# Reshaping a nanobody against a ComEA family protein

The starting design was a 124-residue nanobody seated against a largely helical patch of its target, a ComEA family DNA-binding protein from Actinomycetes. Every structure and binding outcome here was computed, not measured.

Target sequence: RARPARPTTGPAAGAGGGAGGSRPGTVNINTANAAALDQLPGVGPVTAEKIIAWRTQHGKFTRVDQLREVDGIGAKSYERMKDSVTVG

Starting nanobody: QVQLQESGGGLVQAGGSLRLSCAASEHLSRFSALGWFRQAPGKEREFVAAILVRLDITYYADSVKGRFTISRDNAKRTQYLQMSSLKPEDTAVYYCAAALGPEGVFEEEAYDYWGQGTQVTVSS

Backbone model:
Amino acid sequence: RARPARPTTGPAAGAGGGAGGSRPGTVNINTANAAALDQLPGVGPVTAEKIIAWRTQHGKFTRVDQLREVDGIGAKSYERMKDSVTVG
Amino acid sequence: QVQLQESGGGLVQAGGSLRLSCAASEHLSRFSALGWFRQAPGKEREFVAAILVRLDITYYADSVKGRFTISRDNAKRTQYLQMSSLKPEDTAVYYCAAALGPEGVFEEEAYDYWGQGTQVTVSS
């Protein structure tokens, strides 16, 4: 079965075209698709894919400040978005 | 519309190597992820490898890490699976796949387009 480490893969794949999390104003970074992540301050299409790649590699984010580990998200970008995101 | 076609399967001795190809009818930049899955007799289809097209980041199932390499040639619209150190348990039908989004690449459900499969048989 194609079942590698799964904590984030199923819900994100099932989210389709919507935000994968709470609303309004909060994006769940473990379930949101690329389009929803692209809406975060300082996050474009490439950074959105890097966020998804990070959670694919690590299974899931367990704290919002792990966004700082994502290539392309620095301290200023994180400060701009930290109140707009959740890990669920 | 989008078509994927695998080639390169066959019979190979254990310890041997084989390269699978998957030709696409569209530019690979249309896709966010490319993947390979396999299905052995009597088993469910399982994830083998994937690559994120924009980021060039690769993922592998634990059972193939260090032995298989996914790659692509954009000019030829082709993705590849280089298989080395093959074992009898690698015997399966191998399917290539492509996804329009970068999410959930380990799951079959993430992939929008599939090839018809190519048989790989590894004999001892």

Numbering runs sequentially along each chain, not by an antibody scheme. Two binding loops made the main contacts. In CDR2, R54 lay against target V46 and formed a salt bridge with target E49, L55 met target E49 and K50, and Y59 touched target T56. In CDR3, P102 rested on target A34 and E49, E103 reached target N33, A34 and I52, and F106 leaned on target T56.

Each step made swaps in the template, the best nanobody so far.

## Step 1: P102G + G104Y + V105P

In CDR3, P102 touched target A34 and E49, G104 had no steady partner, and V105 grazed target T56. The swaps were predicted to be severely damaging. No reliable pose emerged, perhaps because relocating glycine and proline changed the shapes available to the loop.

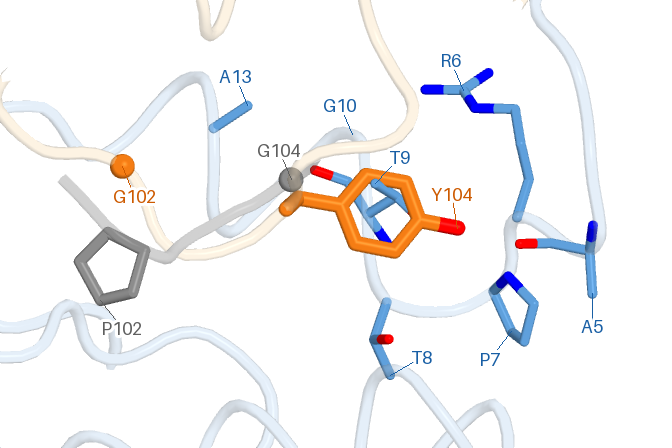
P102G and G104Y overlaid on the earlier pose, with old side chains gray, new ones orange, and target residues including R6, P7 and T8 blue. Only one of the repeated predictions is pictured each time, with dashes for its possible hydrogen bonds; a bond that most other predictions lack is treated as absent in the text.

## Step 2: L52W

L52, in CDR2, only brushed target A53. Tryptophan brought a large predicted loss. The nanobody could no longer be placed confidently, suggesting too little room for a double ring beside the helix.

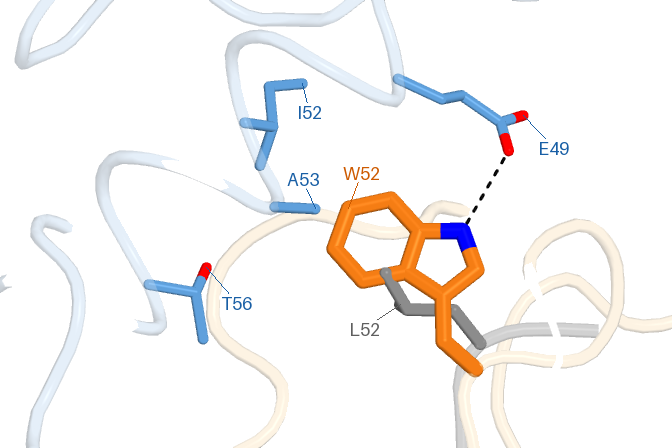
L52W with target E49, I52, A53 and T56.

## Step 3: G101S + F106L

In CDR3, G101 made no lasting contact, while F106 leaned on target T56. The modelled interface improved, and this became the template. S101 remained unpartnered and L106 kept the threonine contact. As the pose shifted, binder Y59 gained a hydrogen bond to the backbone of target A53, and binder P102 left target A34. Neither swap can be credited alone.

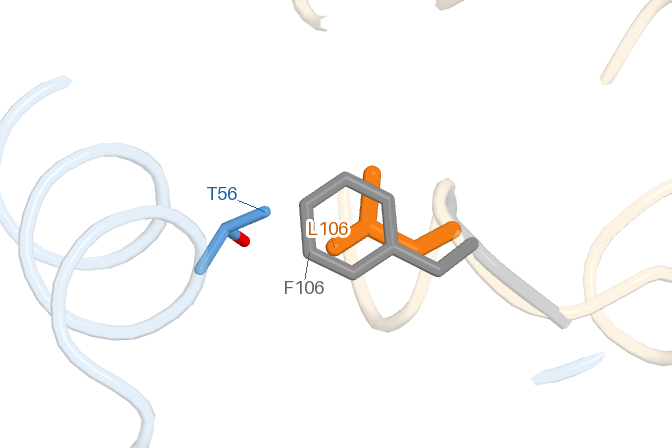
F106L beside target T56, with the old binder overlaid on the new pose.

## Step 4: E103W

E103 lay against target N33 and I52 and hydrogen-bonded to the backbone of target A34. The calculation strongly disfavored tryptophan in this template. No dependable pose remained, possibly because the swap removed a hydrogen-bond acceptor and added bulk that this arrangement could not accommodate.

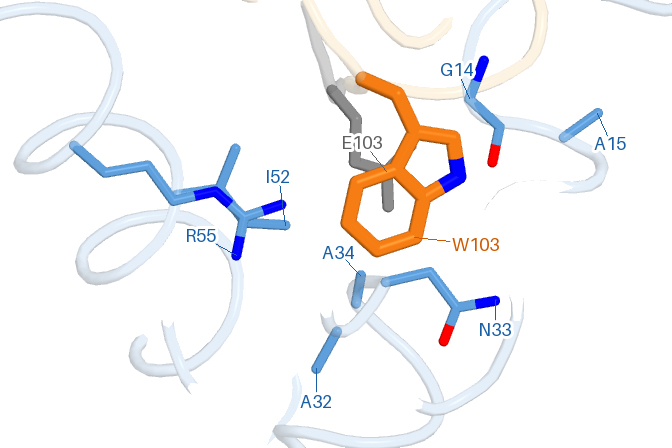
E103W overlaid on the earlier pose, near target N33, A34, I52 and R55.

## Step 5: Y59H

Y59, in CDR2, touched target T56 and hydrogen-bonded to the backbone of target A53. Predicted affinity was lower with histidine. In a shifted pose, H59 met target A53, T56 and Q57 without that bond, and binder I57 reached target A53. A smaller, polar ring may have covered this surface poorly.

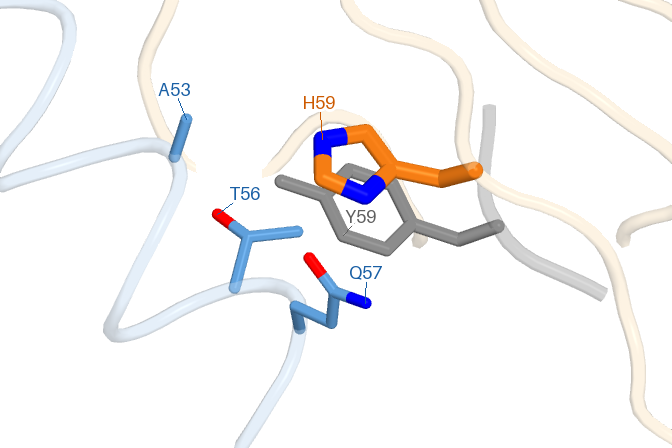
Y59H with target A53, T56 and Q57.

## Step 6: Y59F

This swap removed the hydroxyl of Y59, which bonded to target A53, and kept the ring beside target T56. It was predicted to be advantageous and entered the template. The pose shifted, and F59 met target A53, T56 and Q57. Histidine had the same partners, so the benefit probably lay in setting a nonpolar ring against the alanine and threonine methyl groups.

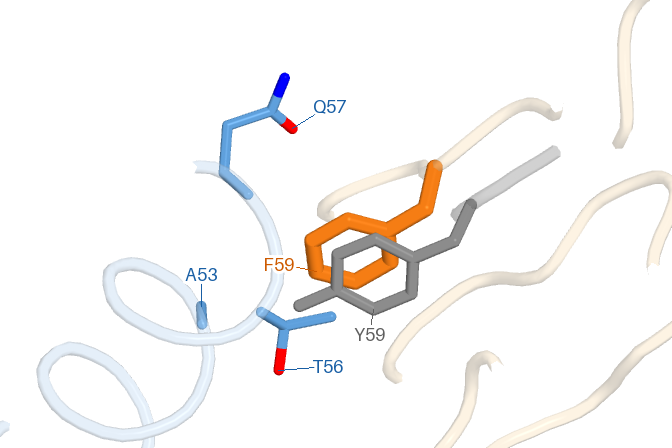
Y59F with target A53, T56 and Q57.

## Step 7: R54G + L55R

R54 formed the salt bridge with target E49, and L55 rested on target E49 and K50. The modelled interface deteriorated sharply, leaving no credible pose. Losing the bridge or placing a positive charge near target K50 could each have contributed.

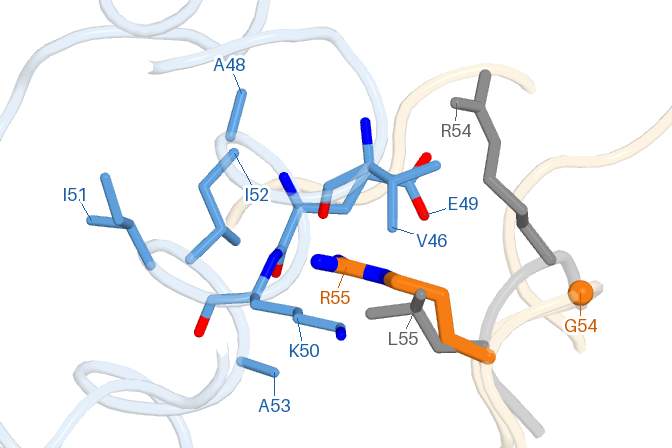
R54G and L55R overlaid on the earlier pose, near target V46, E49 and K50.

## Step 8: L55G + Y111R

L55 covered target E49 and K50, while Y111 in CDR3 skimmed target R6. A large predicted loss followed, with no trustworthy placement. Glycine probably gave up useful packing, although the arginine's share is unknown.

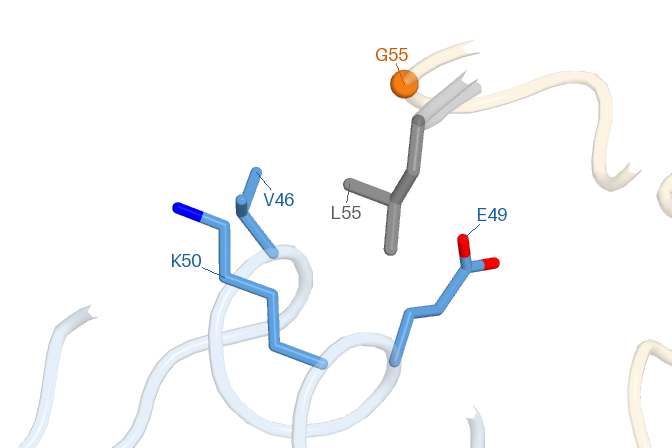
L55G overlaid on the earlier pose, beside target V46, E49 and K50.

## Step 9: E103N + Y111L

E103 engaged target N33, A34 and I52, and Y111 lightly touched target R6. Predicted affinity was much lower. In the shifted pose, N103 kept only target N33, L111 had no steady partner, and binder P102 reached target I52. The missing hydrogen bond to target A34 is a plausible cause, though the swaps were not separated.

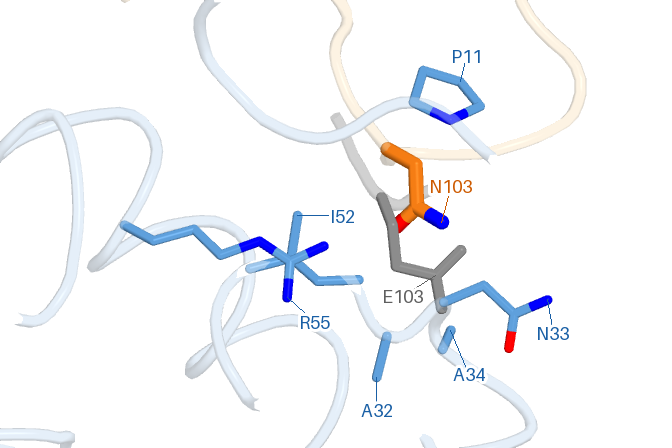
E103N with target N33, A34, I52 and R55.

## Step 10: L52P + F59L

L52 by now rested on target A53, and F59 covered target A53, T56 and Q57. The pair was strongly disfavored by the calculation, and no pose was convincing. Proline may have distorted CDR2, while leucine lacked the ring's flat face.

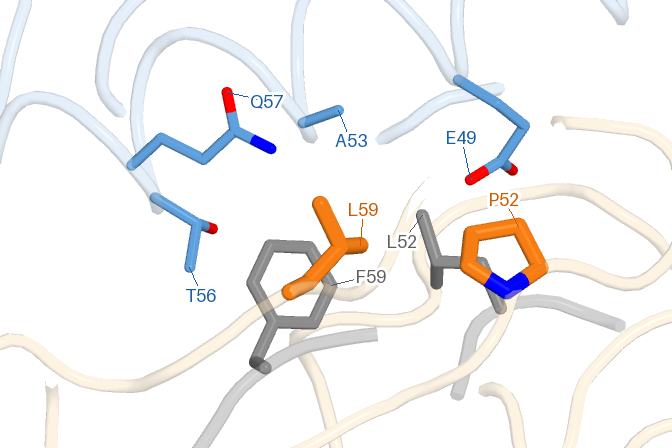
L52P and F59L with target E49, A53, T56 and Q57.

## Step 11: L55G + L106H

L55 met target E49 and K50, and L106 met target T56. Replacing both was predicted to be very damaging. The binder found no reliable seat, perhaps because both loops lost nonpolar contact at once.

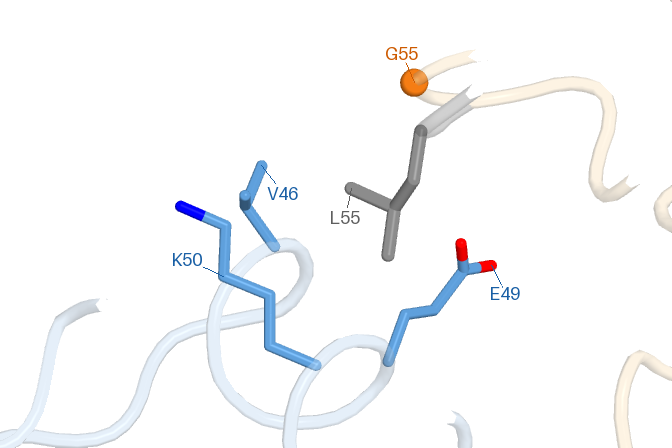
L55G laid onto the earlier pose, with target V46, E49 and K50.

## Step 12: L55V + E103W + L106Y

L55 touched target E49 and K50, E103 engaged target N33, A34 and I52, and L106 lay on target T56. Predicted affinity was higher, and all three swaps joined the template.

The pose shifted. V55 kept the leucine's partners and added target V46, while the backbones of binder V53 and V55 gained hydrogen bonds to target E49. That glutamate also gained a hydrogen bond from binder S32 and packing from binder L52, while losing binder P102. W103 lay on target N33, its backbone bonding to target R55, and Y106 stayed on target T56.

The shorter valine may have let CDR2 settle closer to the helix, but no swap can take sole credit. E103W alone had caused a large predicted loss in step 4, so its effect apparently depended on its surroundings.

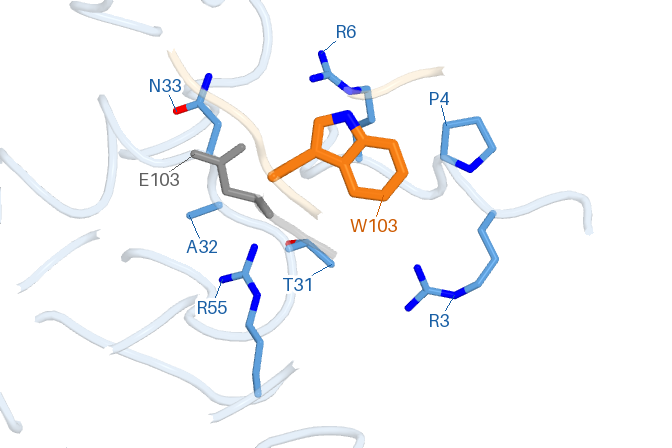
E103W with target T31, A32, N33 and R55.

## Step 13: R54E

R54 now touched target P45 and held target E49 through both a salt bridge and a backbone hydrogen bond. The calculation disfavored the charge reversal. After a shift, E54 touched target P45, V46 and E49 and kept the backbone bond, but repulsion probably replaced the bridge's attraction.

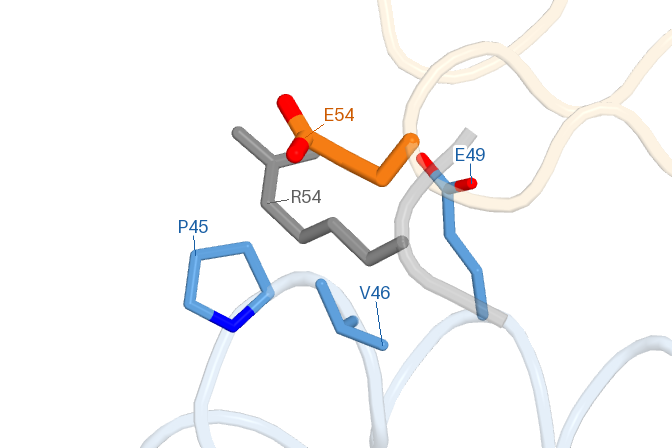
R54E with target P45, V46 and E49.

## Step 14: E107R

E107, in CDR3, had no consistent target contact. With arginine, the modelled interface deteriorated. R107 also lacked a partner, but the pose moved and binder V105 left target T56. Direct contacts at position 107 do not explain the result.

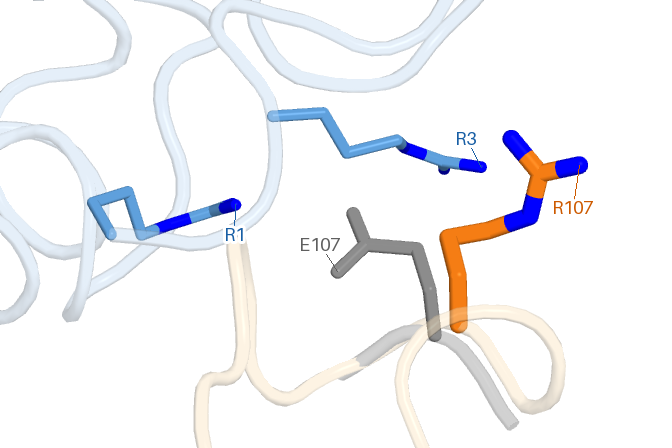
E107R with target R1 and R3.

## Step 15: F59L + S101Y

F59 covered target A53, T56 and Q57, and S101 now touched target N33. The predicted loss was large, and no clear pose survived. Removing the CDR2 ring, crowding CDR3 with a new one, or both could account for it.

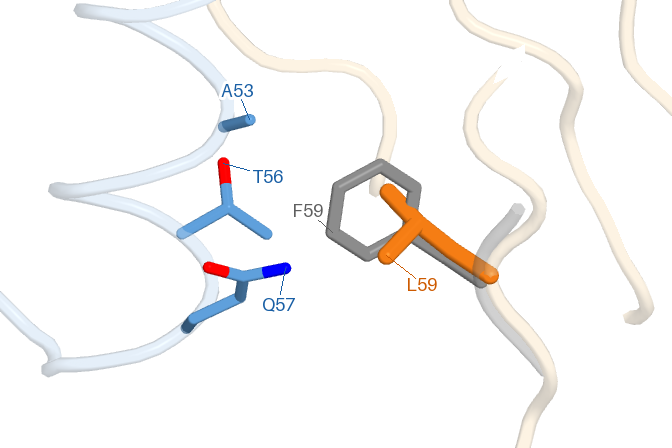
F59L overlaid on the earlier pose, with target A53, T56 and Q57.

## Step 16: V55L + W103D + E107K

V55 contacted target V46, E49 and K50, W103 engaged target N33 and R55, and E107 was unpartnered. Predicted affinity was far lower. In the altered pose, D103 touched target I52 and formed a salt bridge with target R55, L55 met target E49 and K50, and K107 had no steady contact. Target E49 lost its hydrogen bonds to binder S32, V53 and position 55, which likely outweighed the new bridge.

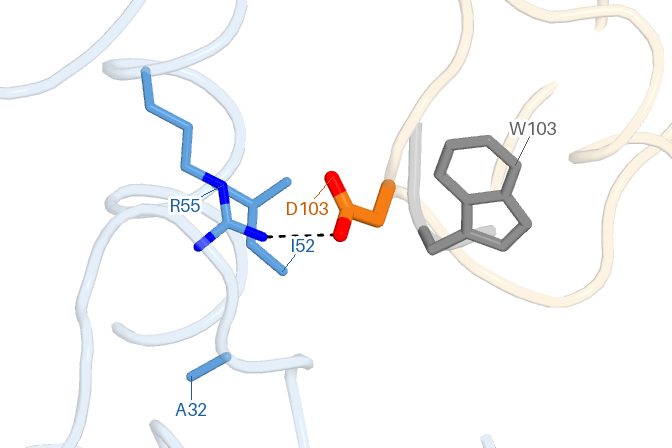
W103D near target A32, I52 and R55, with the old binder overlaid on the new pose.

## Step 17: R54L + F59K + S101T

R54 engaged target P45 and E49, F59 covered target A53, T56 and Q57, and S101 met target N33. The calculation heavily disfavored the combination and offered no firm pose. Removing the salt bridge and putting charge where a nonpolar ring had sat are both plausible causes.

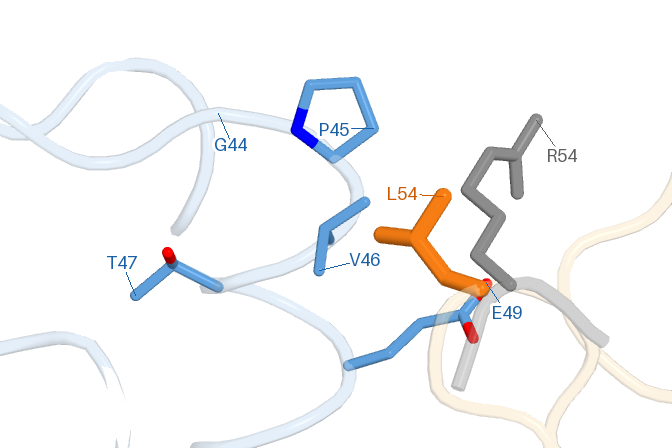
R54L overlaid on the earlier pose, near target P45, V46 and E49.

## Step 18: R54P

R54 lay on target P45 and held target E49 with both side chain and backbone. Proline was predicted to be highly damaging. The pose moved, P54 merely grazed target V46, and target E49 also lost its backbone bonds from binder V53 and V55 and its contact with binder L52. Proline lacks an amide hydrogen and constrains the backbone, which may explain why it cost more than glutamate.

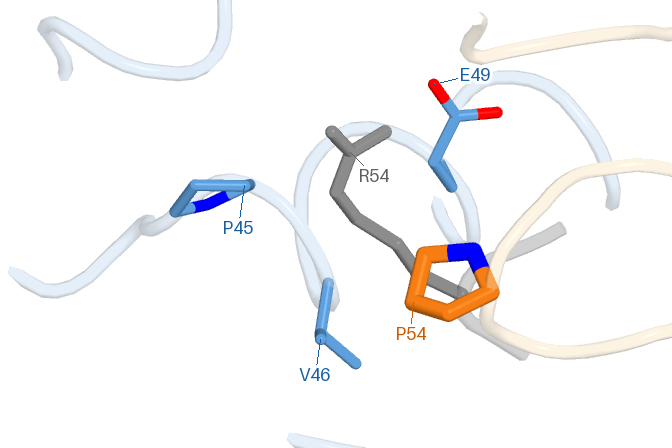
R54P with target P45, V46 and E49.

## Step 19: V53Q

V53 hydrogen-bonded to target E49 through its backbone. Glutamine was predicted to be tolerated, with essentially no change, so the template kept valine. Q53 preserved the bond despite a shift in pose, suggesting that the side chain mattered little in this swap.

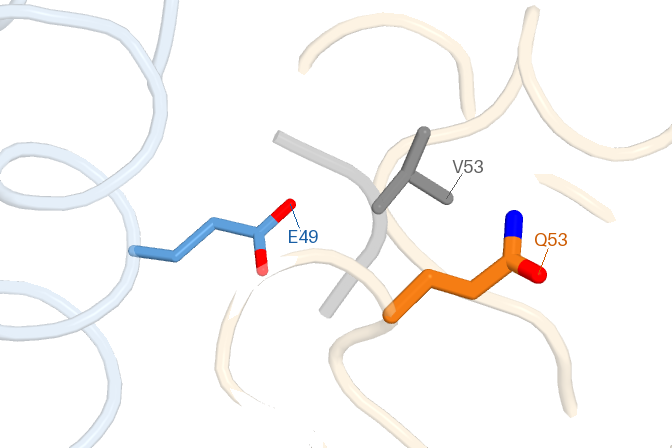
V53Q beside target E49.

## What this target wants from a binder

The best design came from step 12 and carried L55V + Y59F + G101S + E103W + F106Y. Its interface was confidently modelled, and its predicted affinity was far higher than the starting design's.

Final nanobody: QVQLQESGGGLVQAGGSLRLSCAASEHLSRFSALGWFRQAPGKEREFVAAILVRVDITFYADSVKGRFTISRDNAKRTQYLQMSSLKPEDTAVYYCAAALSPWGVYEEEAYDYWGQGTQVTVSS

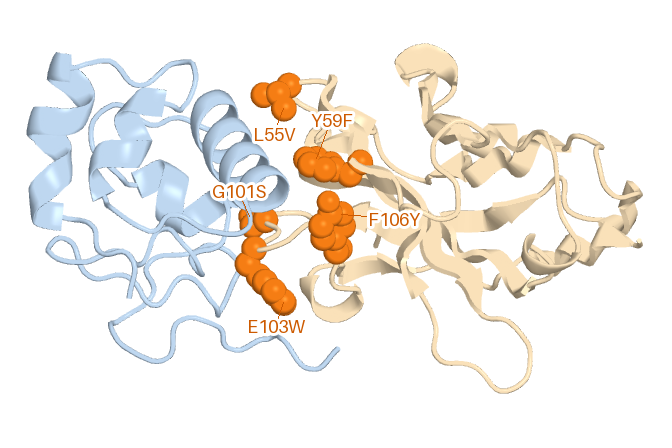
The final complex, with the target pale blue, the binder pale orange, and side chains that differ from the start as orange spheres.

The predictions favor a binder organized around target E49. In the best design, this glutamate took hydrogen bonds from the backbone of binder positions 53 to 55 and from S32 in CDR1, plus a salt bridge from binder R54. Arginine is preferred at 54, compact valine at 55 and leucine at 52, while 53 accepts valine or glutamine.

Farther along the helix, the calculation favors phenylalanine at binder position 59 over tyrosine or histidine for covering target A53, T56 and Q57. The preferred CDR3 set small S101 and aromatic W103 against target N33, paired the backbone of P102 with that of target A34, and laid V105 and Y106 on target T56. Binder V55, W103 and Y106 are supported only as a set.

The predictions argue against proline or negative charge at binder position 54, tryptophan at 52, and arginine at 107. Combinations that put glycine at 55, removed the ring at 59 or rearranged the glycine and proline of CDR3 were also disfavored. Above all, they favor keeping the CDR2 backbone bonded to target E49, even over gaining a salt bridge elsewhere.